Side-chain requirements for a minibinder against deoxycytidylate deaminase

The chosen site on deoxycytidylate deaminase poses a problem of mixed chemistry. Aromatic and aliphatic side chains lie among amides, charges and backbone groups on a surface formed by helices, strands and loops. A binder must cover the nonpolar parts without crowding them or depriving polar groups of hydrogen-bond partners. All structures and binding effects described here come from computation, and none has been measured.

Target sequence: MGFASLAATMSKDSTQVGAAIIGPGGEIRMTGYNGPPQRVEDRPERRERPAKYLYASHAEANAIAFAARNGIRTENCTMYVTHHPCSSCAKSIIQAGIRCVVIGSGTTSMPSEEFEAARQMFVEADVKIAKP

Starting binder, 91 residues: SPLRREQRFNESLMRYVKNQVLMDRLNRVSEERAEKFIRGILKEAGASPRMAERLIRLSRAQMRARSREEVLRIYRESLREYRREMRRRMQ

This is the structural model for those sequences.
Amino acid sequence: MGFASLAATMSKDSTQVGAAIIGPGGEIRMTGYNGPPQRVEDRPERRERPAKYLYASHAEANAIAFAARNGIRTENCTMYVTHHPCSSCAKSIIQAGIRCVVIGSGTTSMPSEEFEAARQMFVEADVKIAKP
Amino acid sequence: SPLRREQRFNESLMRYVKNQVLMDRLNRVSEERAEKFIRGILKEAGASPRMAERLIRLSRAQMRARSREEVLRIYRESLREYRREMRRRMQ
Repeated sequence: MGFASLAATMSKDSTQVGAAIIGPGGEIRMTGYNGPPQRVEDRPERRERPAKYLYASHAEANAIAFAARNGIRTENCTMYVTHHPCSSCAKSIIQAGIRCVVIGSGTTSMPSEEFEAARQMFVEADVKIAKP
Repeated sequence: SPLRREQRFNESLMRYVKNQVLMDRLNRVSEERAEKFIRGILKEAGASPRMAERLIRLSRAQMRARSREEVLRIYRESLREYRREMRRRMQ
């Protein structure tokens, strides 16, 4: 969990979320934190609710996208994330071939259905859910 | 072998640092902020003090590079040098 917590400190969002992708051998491969995508204007009104739900990329998605950009294999990796993934990030995690998600104590303000769907998809896809 | 495990571990850190630098450059993270973050990661990962300082020096050079290609060149050169050192230790 330390890598994900460190990544979260880089976020300029009021709710700082961090993610880390760890290889099967235990090696740190990539980190991500929430914020607008690169080159997308970081306007002040876009950092506040409800606009931030449209413009900010989630830490999990950013870590996976950055892995793709750097040619980093994510198959059979573990993701540590400071906050419970939403349904959208759960889909990305599953499709990246991540086999285990270690979820910290944080919870974003999204509807509970997002987290319920995420958990259900992880179970169905045989993605292990763990606590630190 | 202990030396082969050490080599795999340190090479993974070298790859991570290069990848993190590439992202920090794209995100326009300041040199000071990028270095502080990488130090935190290396401490969390358990890098030896000597290796941590080596990787910090490399990260500085990579952040100051003129292009993505130069970052990659610095990475490849450092990896070759490290592998040579490890081969000598294993003989």

The binder's first helix initially lies along the target's Glu27 to Thr31 and reaches Gln38, Phe66, Asn70 and Ile72. Its second helix faces the target helix running from Gly2 to Met10. Each step alters the binder and is compared with the working design, the best obtained up to that point.

Step 1. Replacing arginine 33 to isoleucine and glutamate 44 to glutamine is predicted to be strongly deleterious. The binder's Arg33 ordinarily rests against the target's Met10 and hydrogen-bonds to its backbone, while Glu44 meets the target's Gly2 and Phe3. Isoleucine cannot make that bond, and glutamine removes a charge. The variant has no reliable placement, so the two effects cannot be separated.

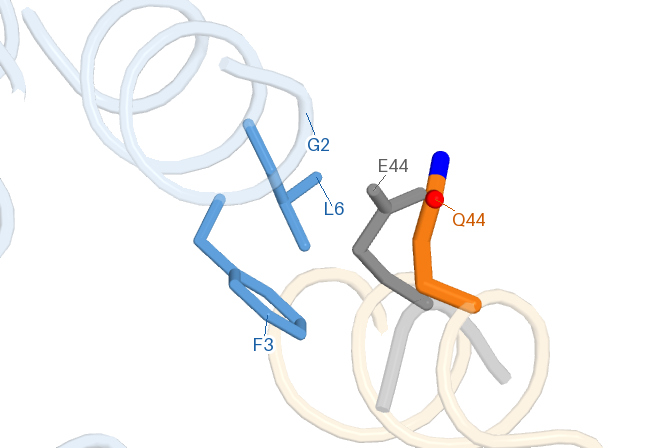
Glutamate 44 to glutamine near Gly2, Phe3 and Leu6, with the old side chain gray, the new one orange and target residues blue. Dashes in these pictures mark polar contacts in a single prediction; a bond that most other predictions lack is treated as absent in the text.

Step 2. With isoleucine 41 to methionine, predicted affinity decreases. Methionine keeps the contacts with the target's Phe3 and Leu6 and adds Ile28. However, the binder's Tyr16 loses the target's Arg29 and Met30, and its Phe37 loses Thr31. The longer side chain may gain its extra contact by unsettling the wider interface.

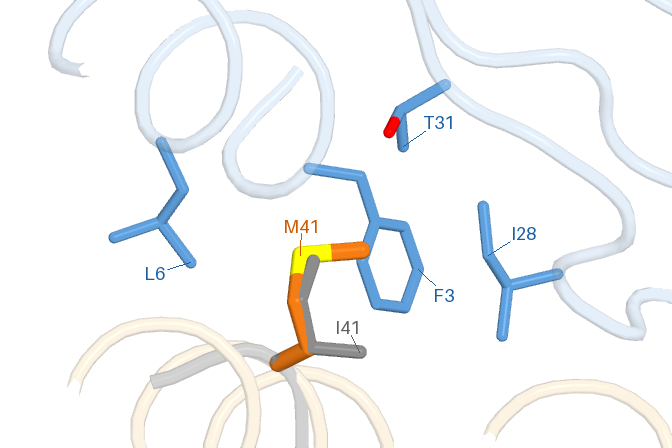
Isoleucine 41 to methionine among the target's Phe3, Leu6, Ile28 and Thr31.

Step 3. Combining tyrosine 16 to aspartate with leucine 26 to aspartate is expected to give a much weaker binder. Tyr16 had covered the target's Ile28 to Thr31 and hydrogen-bonded to Thr31, while Leu26 had met the target's Gln38. Short carboxylates offer little nonpolar surface and are costly to bury, which may explain why no dependable complex emerges.

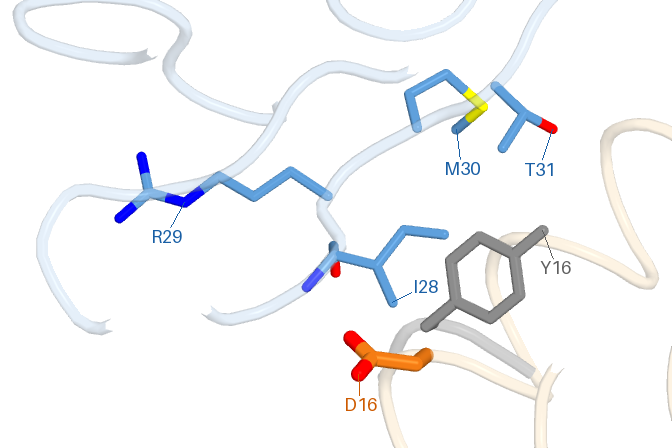
Tyrosine 16 to aspartate beside the target's Ile28, Arg29, Met30 and Thr31.

Step 4. Serine 12 to isoleucine, together with asparagine 19 to tyrosine, is predicted to impair binding severely. Position 12 still touches the target's Glu27. Tyr19 keeps the target's Asn70 but exchanges Ile72 for Met30, the binder shifts, and its Ile41 loses the target's Leu6. The added bulk may displace the whole binder.

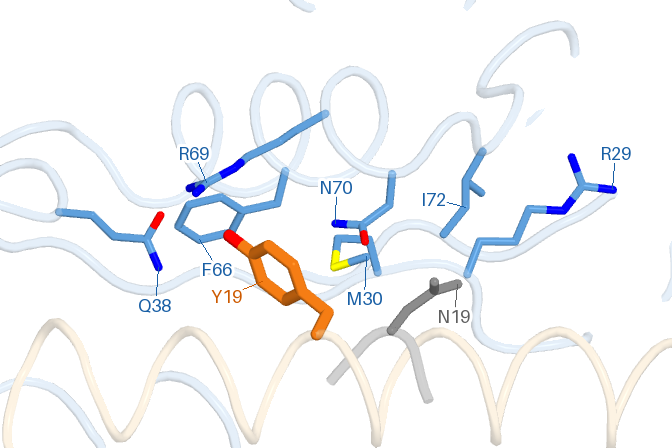
Asparagine 19 to tyrosine near the target's Met30, Asn70 and Ile72.

Step 5. After arginine 33 to tyrosine and phenylalanine 37 to serine, predicted affinity decreases sharply. The binder's Phe37 had spanned the target's Leu6, Ala7, Met10 and Thr31, a largely nonpolar patch that serine is too small to cover. Arg33's grip on Met10 is altered at the same time, and the binder cannot be placed with confidence.

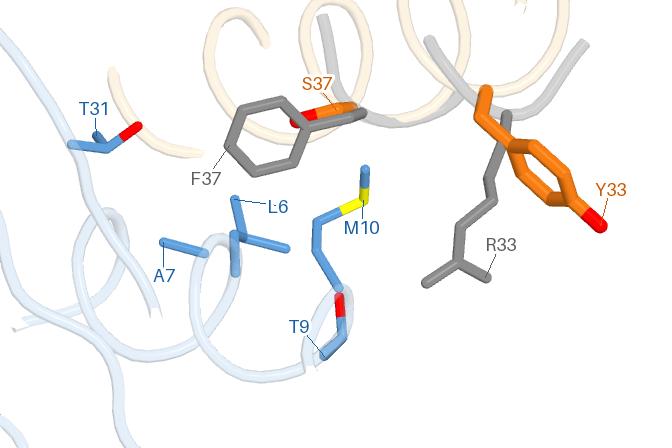
Phenylalanine 37 to serine and arginine 33 to tyrosine near the target's Leu6, Ala7, Met10 and Thr31.

Step 6. Pairing arginine 33 to tyrosine with alanine 45 to tryptophan is predicted to be highly deleterious. Rings replace both the flexible side chain at the target's Met10 and the methyl group against its Phe3. Either could crowd the interface, but the modelled arrangement is too uncertain to show which.

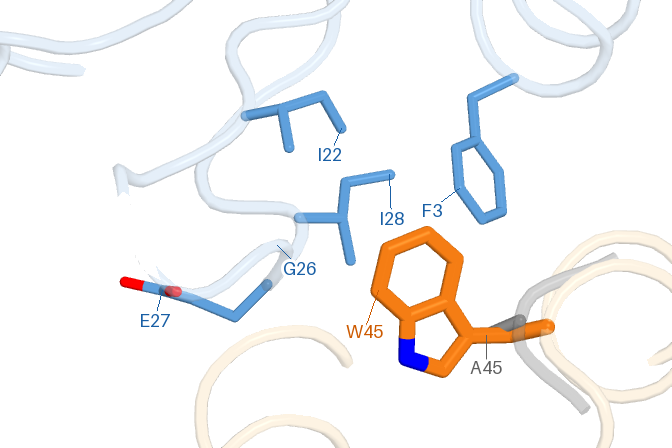
Alanine 45 to tryptophan near the target's Phe3, Ile22 and Ile28.

Step 7. Tyrosine 16 to phenylalanine with alanine 45 to arginine is expected to yield a weaker binder. Lacking the hydroxyl, Phe16 makes no hydrogen bond to the target's Thr31 and retains only Ile28. Arg45 keeps the target's Phe3 and bonds to the Gly26 backbone. Elsewhere, the binder's Ile41 gains Ile28 and its Ser12 loses Glu27. The gains apparently do not offset the reduced coverage of the target strand.

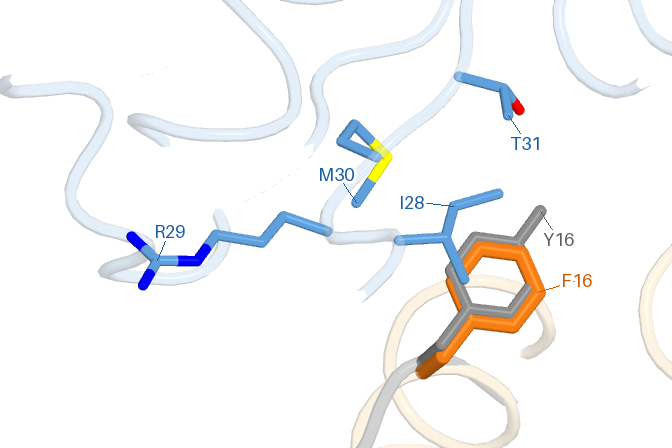
Tyrosine 16 to phenylalanine beside the target's Ile28 to Thr31.

Step 8. Phenylalanine 37 to isoleucine and alanine 45 to valine are jointly predicted to impair binding greatly, and leave no credible complex. Both positions remain nonpolar, so shape is the likelier problem. Isoleucine lacks the ring's reach from the target's Leu6 to Thr31, valine adds bulk beside its Phe3, and both suit helices less well than alanine.

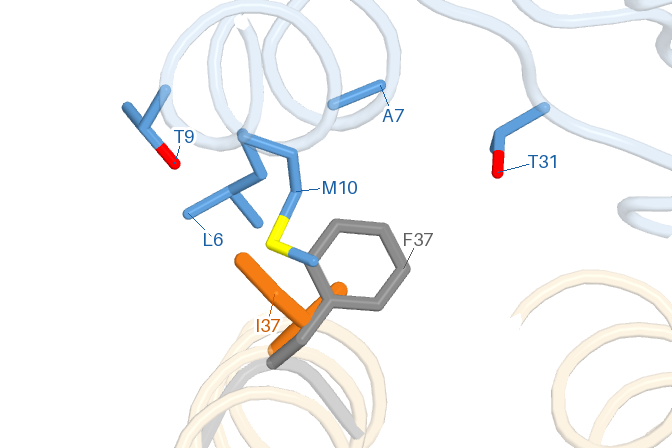
Phenylalanine 37 to isoleucine near the target's Leu6, Ala7, Met10 and Thr31.

Step 9. Methionine 23 to leucine is predicted to be deleterious. Leucine still meets the target's Phe66, but the binder's Tyr16 loses the target's Met30. An unbranched, flexible chain may fit here more easily, although the contacts only partly explain the result.

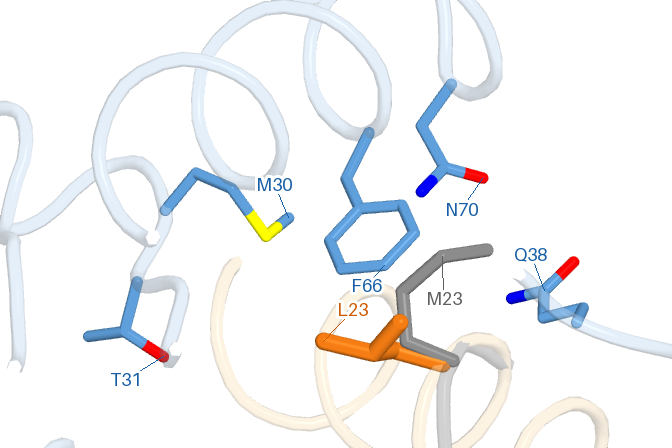
Methionine 23 to leucine near the target's Met30 and Phe66.

Step 10. Glycine 40 to tyrosine plus glutamate 44 to aspartate is expected to produce a far weaker binder. Gly40 had only grazed the target's Leu6, and a ring may not fit there. Aspartate also shortens the side chain that had reached the target's Gly2 and Phe3. No well-defined binding mode remains to distinguish these explanations.

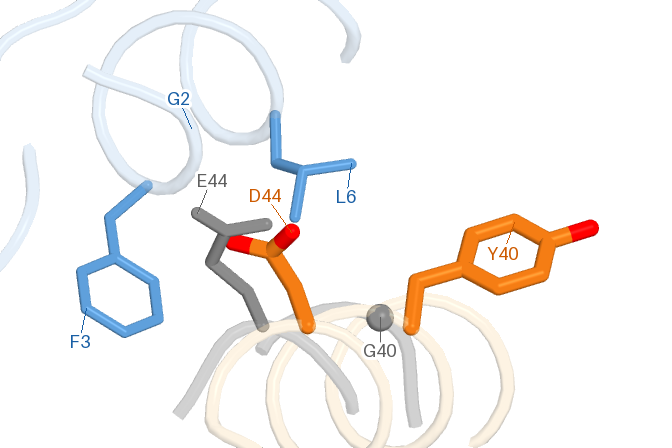
Glutamate 44 to aspartate and glycine 40 to tyrosine near the target's Gly2, Phe3 and Leu6.

Step 11. With glutamine 20 to isoleucine and arginine 33 to tryptophan, predicted affinity decreases. Ile20 cannot reproduce glutamine's hydrogen bond to the target's Thr31 and only brushes it and Met30. Trp33 gives up Met10 and finds no lasting partner. The binder's Leu26 and Phe37 also lose Gln38 and Thr31, respectively. Polar interactions are thus surrendered with no packing in return.

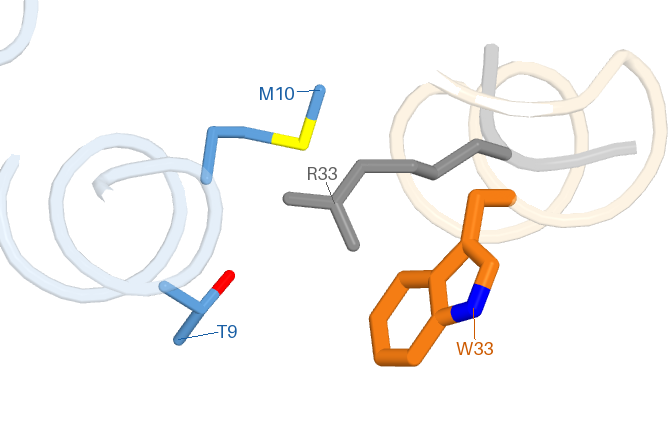
Arginine 33 to tryptophan near the target's Thr9 and Met10.

Step 12. Methionine 14 to leucine with asparagine 27 to leucine is predicted to improve binding. Position 14 has no persistent target contact before or after. Asn27 had only skimmed the target's Tyr33, Gln38 and Phe66, whereas Leu27 nestles against them, although the binder's Leu26 loses Gln38. Nonpolar packing on the aromatic rings is the probable, though not isolated, cause. Both replacements enter the working design.

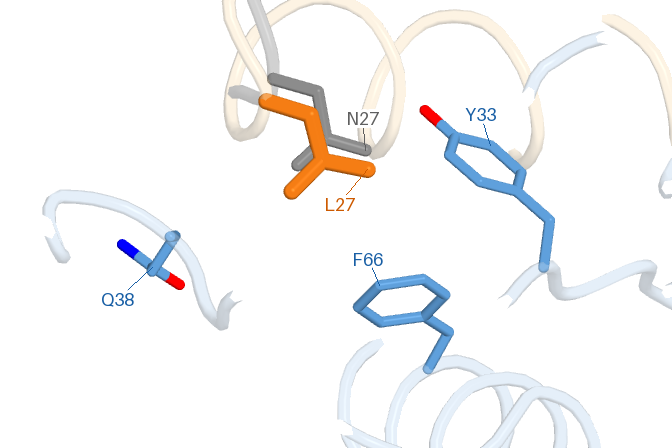
Asparagine 27 to leucine beside the target's Tyr33, Gln38 and Phe66.

Step 13. Glycine 40 to isoleucine is predicted to impair binding. Ile40 makes fuller contact with the target's Leu6, the binder's Glu44 also gains Leu6, and its Leu26 gains Phe66. Yet the binder's Tyr16, Asn19 and Phe37 lose Arg29, Asn70 and Thr31, respectively. As tyrosine may have done in step 10, the larger residue seems to obstruct close approach.

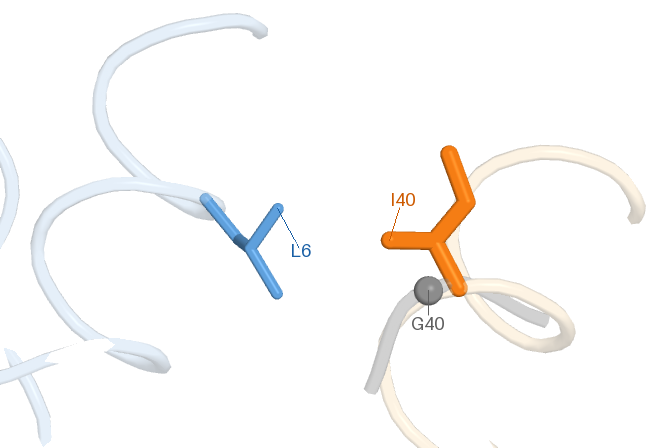
Glycine 40 to isoleucine beside the target's Leu6.

Step 14. On changing isoleucine 41 to phenylalanine, predicted affinity decreases steeply, and the binder's position becomes uncertain. Taken with the methionine result, this suggests that the space against the target's Phe3 and Leu6 suits a compact branched residue, accepting a longer chain poorly and a rigid ring still less.

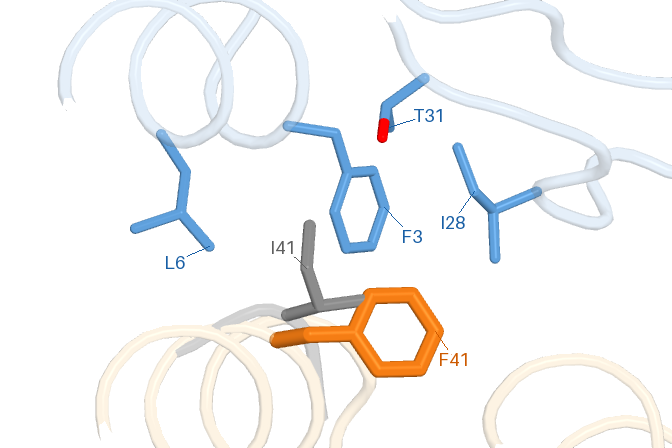
Isoleucine 41 to phenylalanine among the target's Phe3, Leu6, Ile28 and Thr31.

Step 15. Serine 12 to isoleucine with phenylalanine 37 to serine is predicted to be severely deleterious, and gives no trustworthy placement. The first adds nonpolar bulk beside the target's charged Glu27, and the second removes the ring covering its Leu6, Ala7, Met10 and Thr31. Neither is tested alone, so their shares remain unknown.

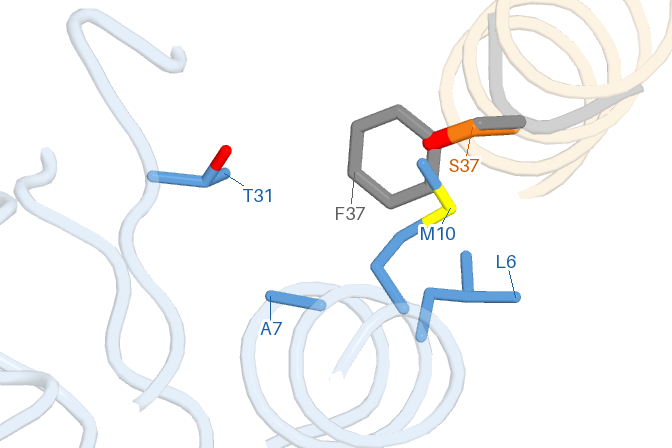
Phenylalanine 37 to serine, overlaid on the earlier design's pose, near the target's Leu6, Ala7, Met10 and Thr31.

Step 16. Phenylalanine 37 to glutamine and glutamate 44 to isoleucine are expected to make a weaker binder. Of the ring's former partners, Gln37 retains only the target's Met10. Ile44 keeps the target's Gly2 and Phe3 and adds Leu6, perhaps compensating in part, while the binder's Tyr16 loses Arg29.

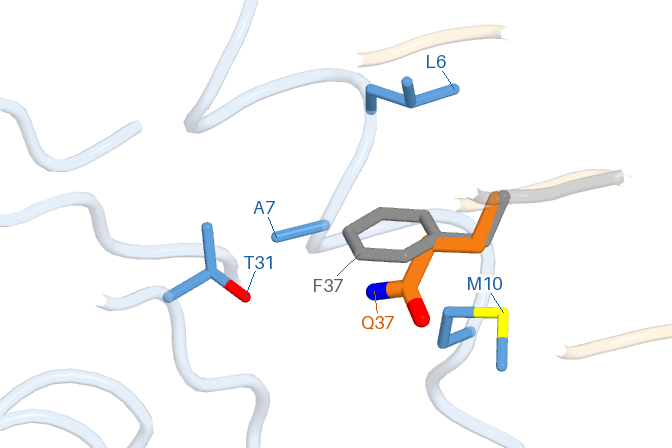
Phenylalanine 37 to glutamine near the target's Leu6, Ala7, Met10 and Thr31.

Step 17. Leucine 26 to asparagine is predicted to be beneficial. Leu26 had come to lie against the target's Arg69, whereas Asn26 contacts Phe66. The binder's Asn19 gains a backbone hydrogen bond with the target's Asn70, and its Met23 reaches the target's Tyr33. A smaller, uncharged polar residue may let the first helix settle more closely. The working design takes up Asn26.

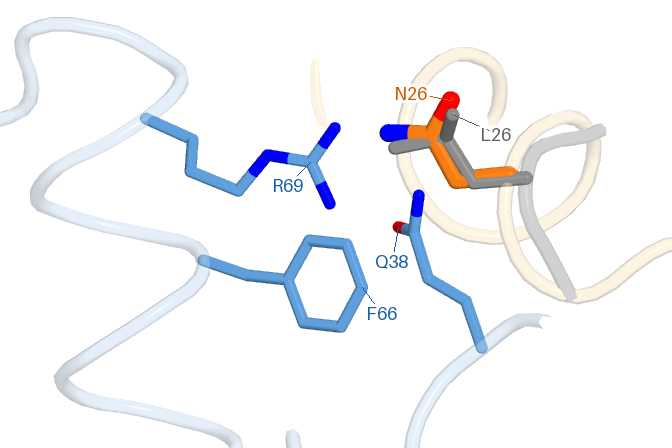
Leucine 26 to asparagine near the target's Gln38, Phe66 and Arg69.

Step 18. With aspartate 24 to phenylalanine and asparagine 26 to threonine, predicted affinity increases. Asp24 had no stable partner, but Phe24 lies against the target's Met10, a favorable pairing of ring and thioether. Thr26 keeps the target's Phe66 and adds Gln38. The binder's Leu27 loses Tyr33, and its Val29 loses Met10. Either replacement could account for the gain, and both are carried forward.

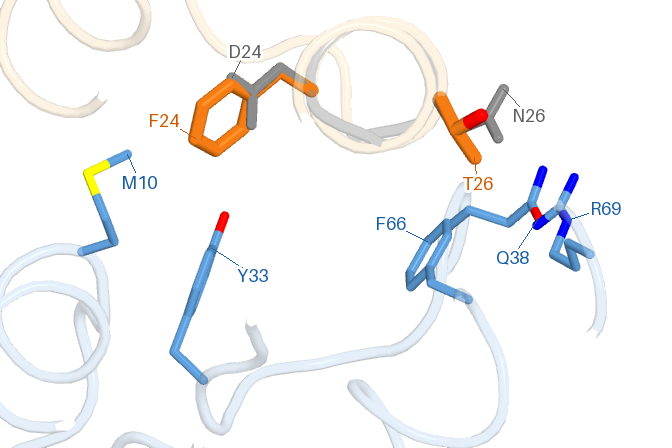
Asparagine 26 to threonine and aspartate 24 to phenylalanine near the target's Met10, Gln38 and Phe66.

Step 19. Arginine 33 to lysine is predicted to be neutral. Lysine only skirts the target's Met10 and lacks the backbone hydrogen bond, but arginine's repulsive approach to the target's Lys12 also disappears. These effects may cancel, and the bond itself appears dispensable in this setting. The working design keeps Arg33.

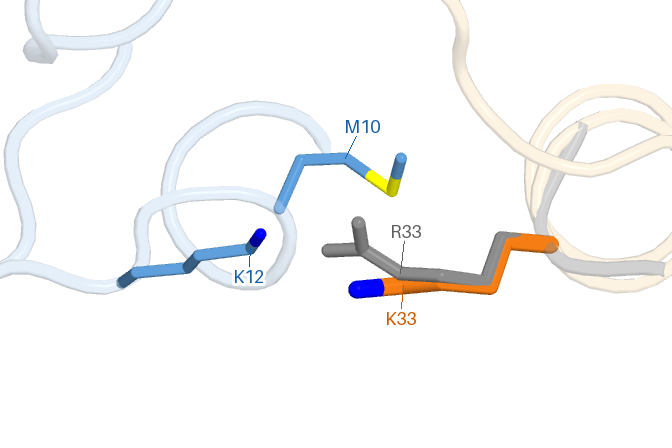
Arginine 33 to lysine near the target's Met10 and Lys12.

The best design overall is that of step 18, which differs from the start by Leu14, Phe24, Thr26 and Leu27. Its interface is modelled with confidence, and it is expected to be a much stronger binder than the starting design.

Final sequence: SPLRREQRFNESLLRYVKNQVLMFRTLRVSEERAEKFIRGILKEAGASPRMAERLIRLSRAQMRARSREEVLRIYRESLREYRREMRRRMQ

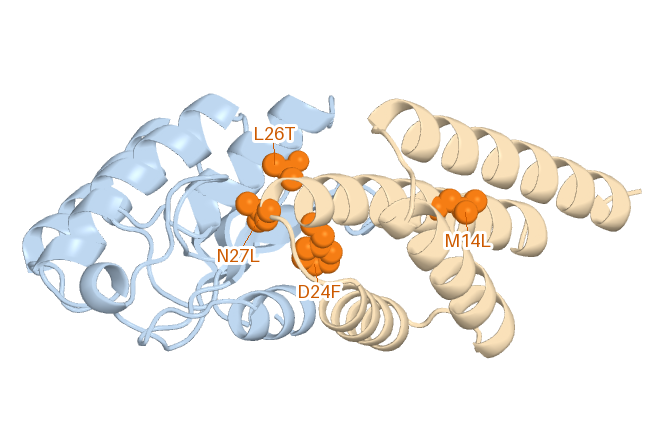
The final complex, with the target pale blue, the binder pale orange and side chains that differ from the start as orange spheres.

For this target, the predictions favor broad, closely fitted packing from both helices. On the binder's first helix, Tyr16 covers the target's Ile28 to Thr31, and the amides of Asn19 and Gln20 suit Asn70 and Thr31. Flexible Met23, a small uncharged polar residue at 26 and nonpolar Leu27 gather around the target's Phe66, while aromatic Phe24 meets Met10. On the second helix, the predictions favor a ring at 37 across the target's Leu6, Ala7, Met10 and Thr31, isoleucine at 41, glycine at 40 and a long basic residue at 33. Evidence for residues changed only in pairs, including Tyr16 and Phe37, is less direct than for positions 23, 26, 40 and 41.

The predictions argue against added bulk at binder positions 40 and 41 and branching at 23. More tentatively, they disfavor enlarging 12, 19 or 45, removing the ring at 16 or 37, and placing nonpolar or aromatic residues at 33. New contacts appear most useful when the rest of the interface stays seated.